An aspartate sits in the middle of an otherwise largely hydrophobic helical face on the target, a bacterial acyl carrier protein. Leucine, valines and an alanine surround it, with a cluster of glutamates nearby.

The target sequence: MTREEIIQKVNSTLAEEFEVDESKISPEGAIKDVLSLDSLSLVDLVAVVNYTFKIKIPTEDLRKIETFNDLYDYIEQHAK

The starting minibinder, 89 residues long: SPEEVEANREFAKLTAESFRVQLQRYHRVRRKVRQGHLYSGEELEELKRKYRRLARRLIMKIRLFYQYYPPDDIDLIRLLERYVEEFMQ

Modelled complex:
Amino acid sequence: MTREEIIQKVNSTLAEEFEVDESKISPEGAIKDVLSLDSLSLVDLVAVVNYTFKIKIPTEDLRKIETFNDLYDYIEQHAK
Amino acid sequence: SPEEVEANREFAKLTAESFRVQLQRYHRVRRKVRQGHLYSGEELEELKRKYRRLARRLIMKIRLFYQYYPPDDIDLIRLLERYVEEFMQ
């Protein structure tokens, strides 16, 4: 997948799953703030990414993913 | 590494707890959908969307749990298995 395809798929999927206006999702946005995540709903984010892109995010890598840009970069690097 | 194993154990525990909490919400929404005659068409469609989303997320969490599952925590596996049985009813 191209980076542009990853961005579109992430934004549309997360907007639907977390019931957020897709226009609120920006590359520099903090994922936890935009999606209103807590420790349990962070599991939902990881699960959705795992299902959508077939990526297991190691817990050490999860701490490095703060913005939507971080997530796009991670998926681009690990998706096949 | 020992640090990675412990972090995976903690995440598997969070996944099981997230499943348990979301399972309770799933059952409440499922009951409302089954009583759909009590709701407007718009309200019922919103409930059905929420129901399908909750079901999908519960299934996703089952898969995620087994990716982080620590091999020596049989009590955690048995706990998740009880929650899965409740979900399938």

All structures and outcomes here are computed, and none has been confirmed by experiment.

Target residues are always identified as such, and all others belong to the binder. At the start, the binder's first helix lies against target L40 and V43, while its second runs from the glutamates past target D44 to target K56. Each candidate is compared with the parent, the best design up to that point.

Q: Is complex formation with the target favoured or disfavoured by Y68R?

A: Strongly disfavoured, in the prediction. At the end of the second helix, Y68 rests against target K56 and T59 and hydrogen bonds to the backbone of target I57. Arginine keeps the bond but loses the packing, which suggests that the ring matters. A positive charge may also sit poorly beside the target's lysine.

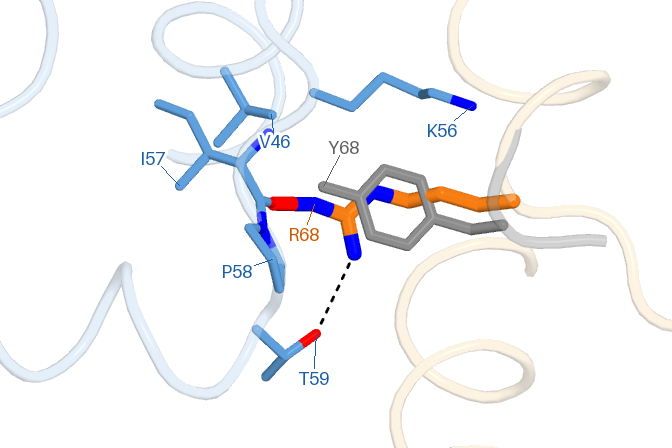
Y68R beside target K56, I57 and T59, with the old side chain gray, the new one orange and target residues blue. Each close-up shows one of several predicted models, with close polar atoms joined by dashes; a bond that most other predictions lack is treated as absent in the text.

Q: Is binding better after S18M, M60F and K61R, or not?

A: Not. It's predicted to be far worse. In the parent, S18 touches target L40 and V43, M60 covers target A47, V48 and Y51, and K61 pairs with target D44. All three replacements are larger and might crowd the interface, but the candidate cannot be placed reliably, so its contacts are unknown.

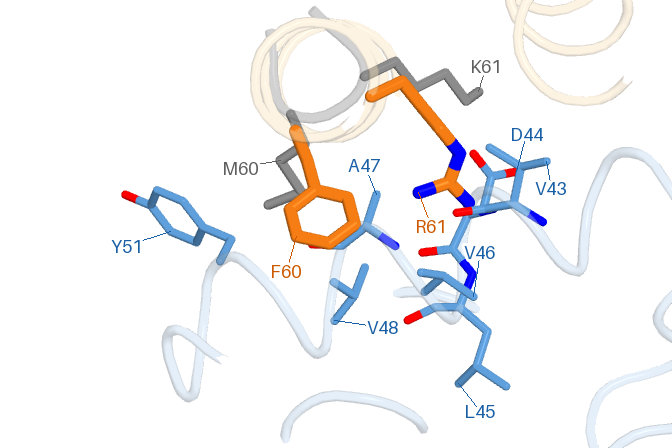
M60F and K61R laid onto the parent's pose, near target D44, A47, V48 and Y51.

Q: Can I order M60Y with Y68R without worrying about losing binding?

A: No, predicted binding drops sharply. A rigid ring replaces the flexible methionine beside target A47 and V48, and no dependable arrangement of the complex emerges. Because Y68R is damaging alone, this says little about M60Y.

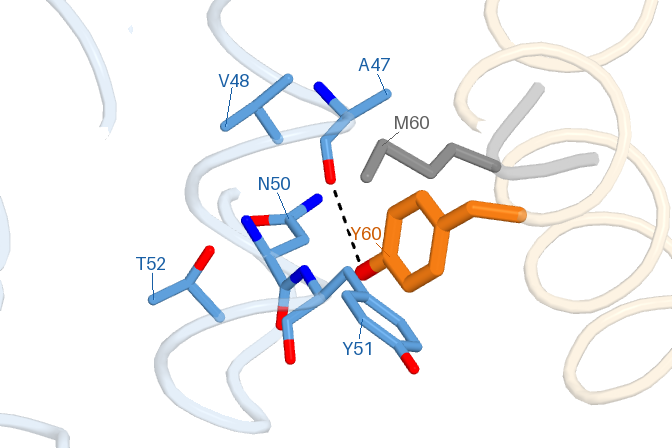
M60Y with target A47, V48 and Y51.

Q: Do R56V, R57H and L64E together favour or disfavour complex formation?

A: They disfavour it heavily, as modelled. Removing the two arginines from the second helix removes their salt bridges to target E17 and D44, although H57 hydrogen bonds to that glutamate. E64 gains hydrogen bonds but puts a charge against target V46 and A47, where leucine offers a hydrophobic match. Either cost could contribute.

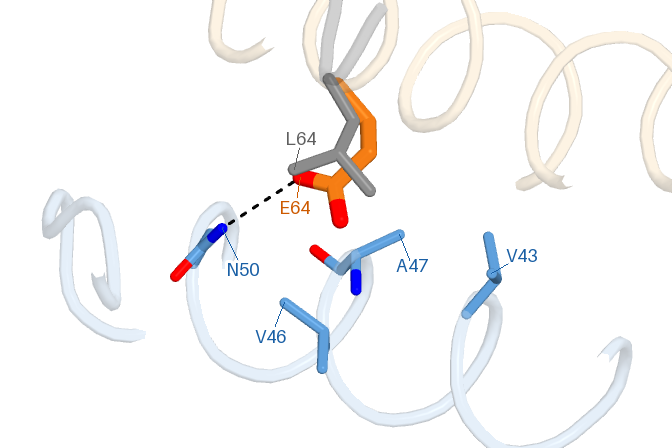
L64E among target V46, A47 and N50.

Q: Is binding better after Q67E, or not?

A: Not better; essentially unchanged in the prediction. Glutamate keeps the hydrogen bond to target N50 and the backbone bond to target K56, while losing the packing against that lysine. The preserved bonds may explain the tolerance. The parent stays.

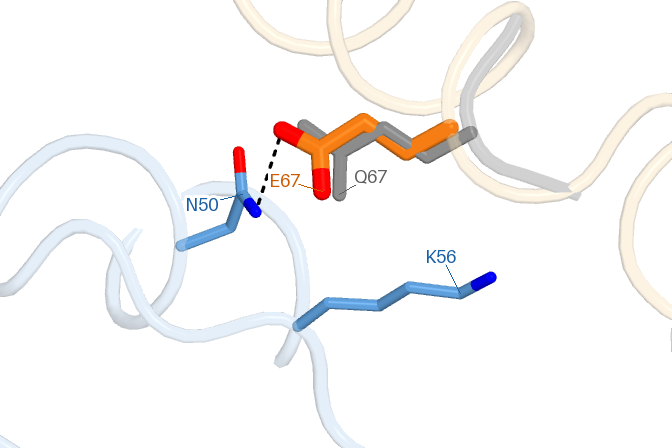
Q67E next to target N50 and K56.

Q: Can I order K61Y without risking binding?

A: No, binding is expected to drop. Tyrosine still touches target V43, but offers target D44 a hydrogen bond and packing in place of a salt bridge. A neutral ring may be a poorer partner for that acid, and several contacts elsewhere also slip.

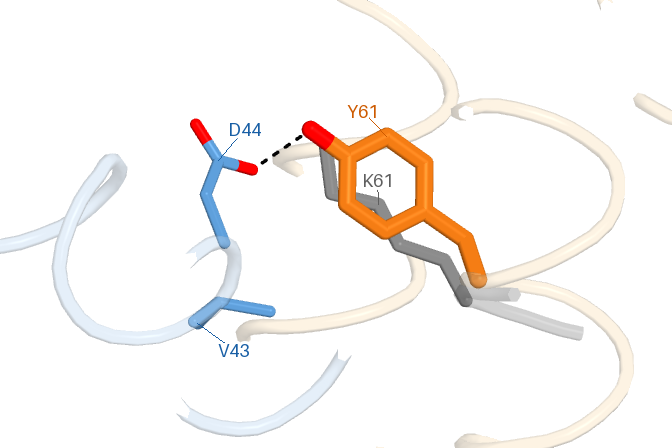
K61Y facing target V43 and D44.

Q: Is complex formation favoured or disfavoured by N8S with K61R?

A: Disfavoured, by a large computed margin. N8, in the first helix, only grazes target K56 and T59, and serine makes no lasting contact. R61 keeps the salt bridge to target D44 but leaves target V43, and S18 loses its hold on target L40. Conserving charge does not guarantee the same packing, though neither change can be blamed alone.

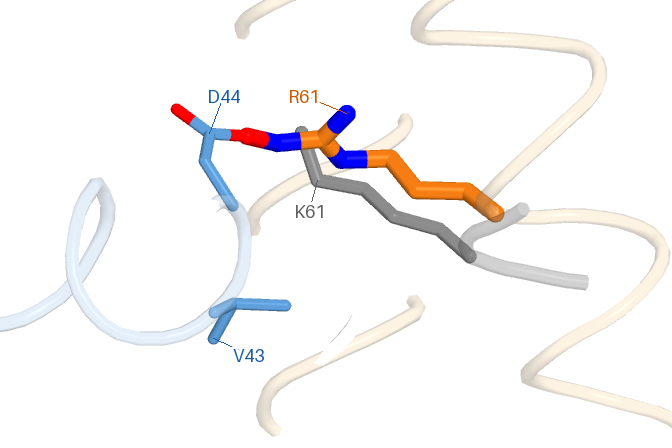
K61R with target V43 and D44.

Q: Is binding better after the binder changes E17D and Q22H, or not?

A: Not. It's modelled as worse. H22 gains a hydrogen bond to target D44, which Q22 hardly reaches. However, the shorter D17 nearly loses target L40, and K61 comes off target V43. The lost packing may outweigh the new bond.

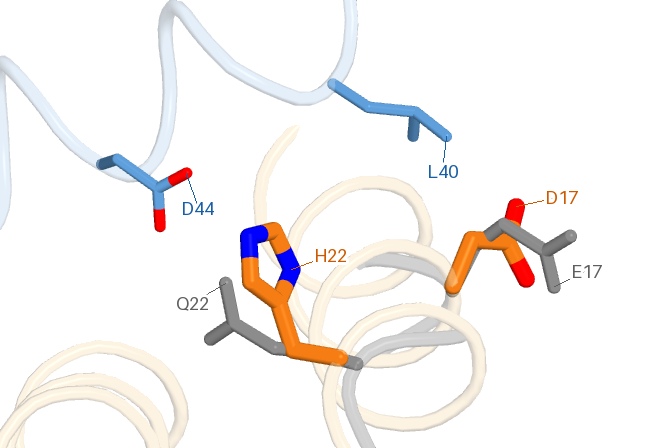
E17D and Q22H near target L40 and D44.

Q: Can I order R57M without worrying about losing binding?

A: Yes, predicted binding improves. R57, in the second helix, forms salt bridges with target E17 and D44. Methionine gives up both, stays against target D44 and reaches target V48, while L14 settles onto target L40 and V43. A flexible nonpolar chain may suit this spot because burying a charge costs water interactions that salt bridges do not always repay. This candidate becomes the parent.

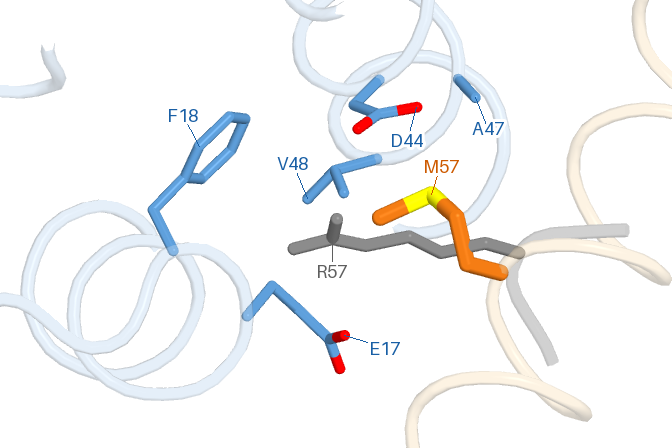
R57M among target E17, D44 and V48.

Q: Is complex formation favoured or disfavoured by E17I, R53K and K61M?

A: Greatly disfavoured, by prediction. I17 still touches target L40, and K53 preserves the salt bridge to target E19. M61 loses the charge pairing with target D44 and the contact with target V43, and L14 loses its packing. Leaving that aspartate with only neutral partners is one plausible cause, but the changes are not separated.

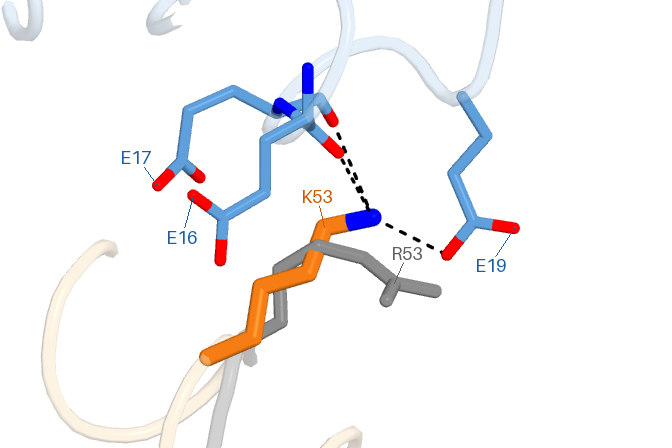
R53K beside target E16, E17 and E19.

Q: Is binding better after R56N, or not?

A: Not better; computed binding is about level. The parent's R56 forms salt bridges with target E16 and E17, whereas asparagine has no persistent partner. Those bridges seem to add little net benefit. The change is not kept.

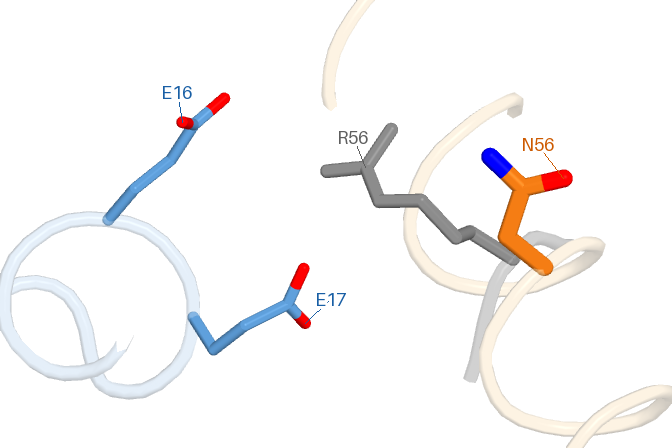
R56N with target E16 and E17.

Q: Can I order S18R with K61L and expect to keep binding?

A: Yes, binding is predicted to improve. R18 gives up serine's hydrogen bond to the backbone of target L40, but stretches along target L40, S41 and V43 and forms a salt bridge with target D44. Q22 also hydrogen bonds to that aspartate, while L61 only brushes the surface. The positive partner thus moves from the second helix to the first, which may be why the lysine can go. Both changes enter the parent.

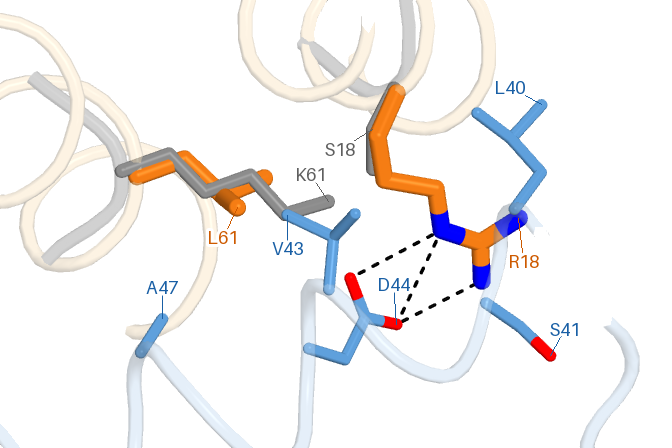
S18R and K61L around target L40, S41, V43 and D44.

Q: Do L61W and Y68E favour or disfavour complex formation?

A: They strongly disfavour it in the prediction, which yields no trustworthy pose. Tryptophan may be too bulky beside target V43, D44 and A47, and glutamate removes the ring lying against target K56. Without new contacts to inspect, both explanations are guesses.

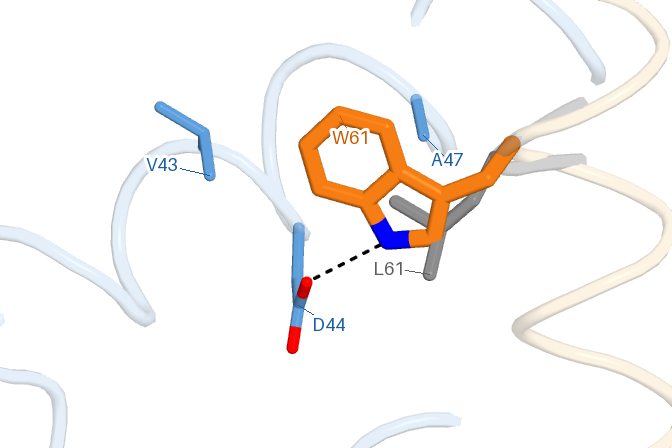
L61W near target V43, D44 and A47.

Q: Is binding better after R63V and Q67D, or not?

A: Not better; much the same, as modelled. Valine touches target Y51, as arginine does. D67 loses the hydrogen bonds to target N50 and K56 and simply leans on the lysine, so those bonds appear dispensable in this setting. Neither change is kept.

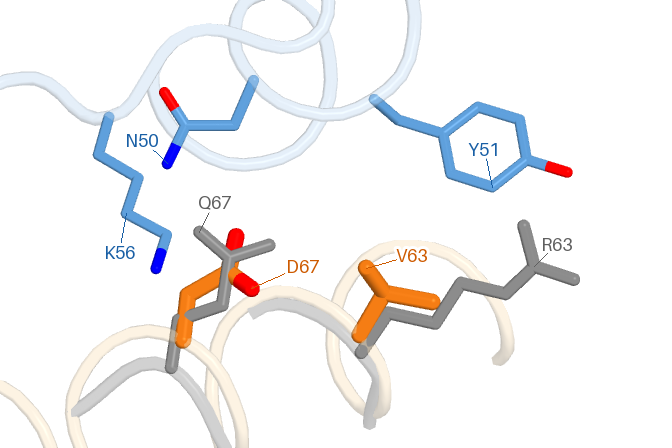
R63V and Q67D with target N50, Y51 and K56.

Q: Can I order R63I without worrying about losing binding?

A: Yes, predicted binding holds steady. Isoleucine maintains the contact with target Y51, and L61 now meets target A47. The target's ring seems content with a carbon surface, with or without a charge attached. The parent is unchanged.

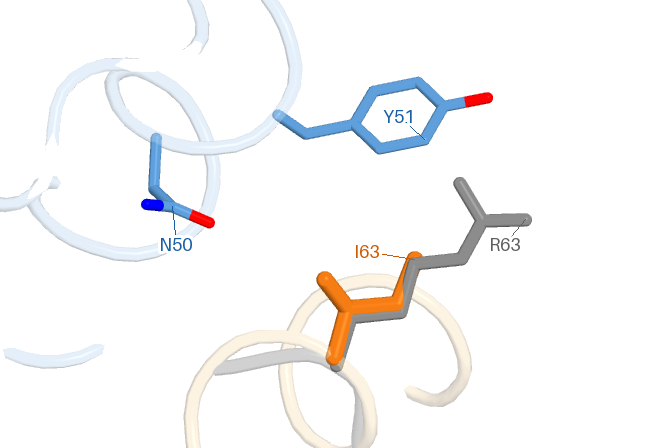
R63I beside target N50 and Y51.

Q: Is complex formation favoured or disfavoured by E10Q, R63I and Y69V?

A: Favoured, according to the prediction. I63 again takes arginine's place against target Y51. Position 10 in the first helix and position 69 in a loop have no stable target contact before or after. F11 picks up target L62 and L61 meets target A47, but the latter also happens with R63I alone, so the contacts do not clearly explain the gain. All three changes pass into the parent.

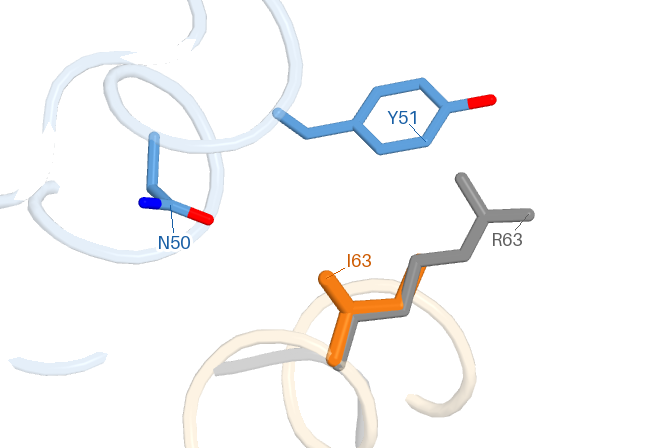
R63I shown with target N50 and Y51.

Q: Is binding better after N8E, Q67E and R78E, or not?

A: Not better; predicted to be about equal. E8 turns a glancing contact into a salt bridge with target K56. E67 keeps its backbone bond to that lysine but loses target N50, and position 78, in the third helix, stays off the interface. Gains and losses may cancel, or all be small. The parent stays.

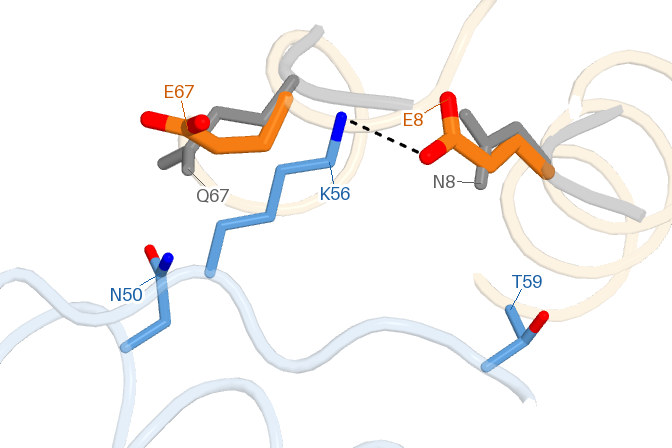
N8E and Q67E near target N50, K56 and T59.

Q: Can I order M60R without giving up binding?

A: Yes, binding is expected to hold. Arginine covers target A47, V48 and Y51 as methionine does, and adds a salt bridge to target E17. Its long stem probably stands in for methionine, while the bridge brings no evident advantage. The change is not carried forward.

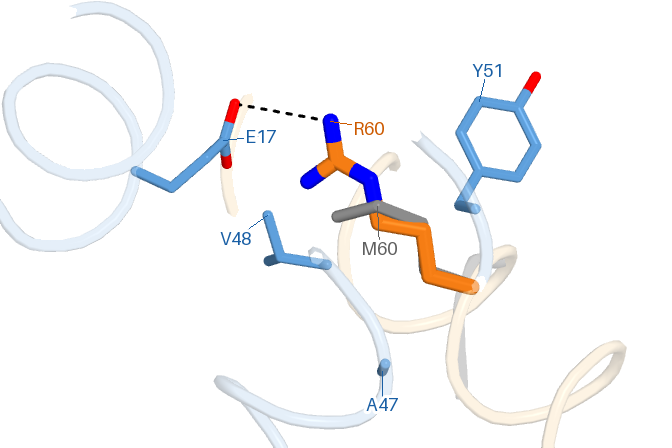
M60R among target E17, A47, V48 and Y51.

Q: Is complex formation favoured or disfavoured by M57W?

A: Disfavoured, as computed. Tryptophan keeps methionine's contacts with target D44 and V48 and adds target E17 and F18. However, Q22 loses target D44, R56 loses target E16, and M60 loses target A47. The large ring appears to make its contacts at the expense of its neighbours, so M57 remains.

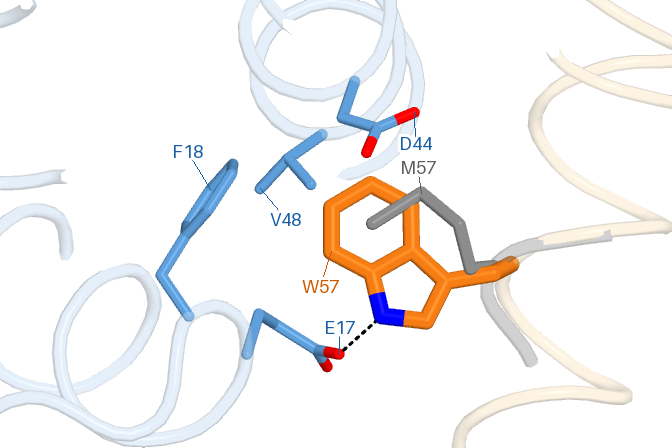
M57W with target E17, F18, D44 and V48.

The best design overall carries E10Q, S18R, R57M, K61L, R63I and Y69V, and is predicted to bind far better than the start.

Its sequence: SPEEVEANRQFAKLTAERFRVQLQRYHRVRRKVRQGHLYSGEELEELKRKYRRLARMLIMLIILFYQYVPPDDIDLIRLLERYVEEFMQ

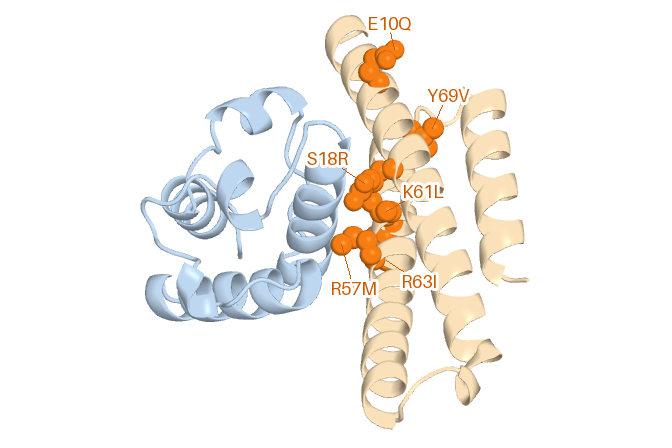
The whole final complex, with the target pale blue, the binder pale orange and side chains that differ from the start as orange spheres.

For this target, the predictions favour a hydrophobic surface built around one positive partner for target D44. Arginine at binder position 18 fills that role, supported by Q22 and tested together with leucine at 61. Around it, F11, T15, L61 and L64 cover target V43, V46 and A47. Methionine is preferred at 57, and either methionine or arginine supplies a long, flexible chain at 60. Position 68 does best with its tyrosine, set against target K56 and bonded to the backbone of target I57.

The edges are more permissive. Position 63 accepts arginine or a branched hydrophobic residue against target Y51, 67 accepts glutamine or an acid, and 56 can do without its salt bridges. R53 pairs with target E19 in the final design, though its importance is not tested alone.

The predictions argue against large rings at 57 and 61 and against replacing Y68. With less certainty, since these come only in combination, they also warn against aromatics at 60 and an acid at 64. Extra salt bridges bring no dependable gain, so the modelled interface is best served by giving target D44 its partner and keeping the surrounding packing intact.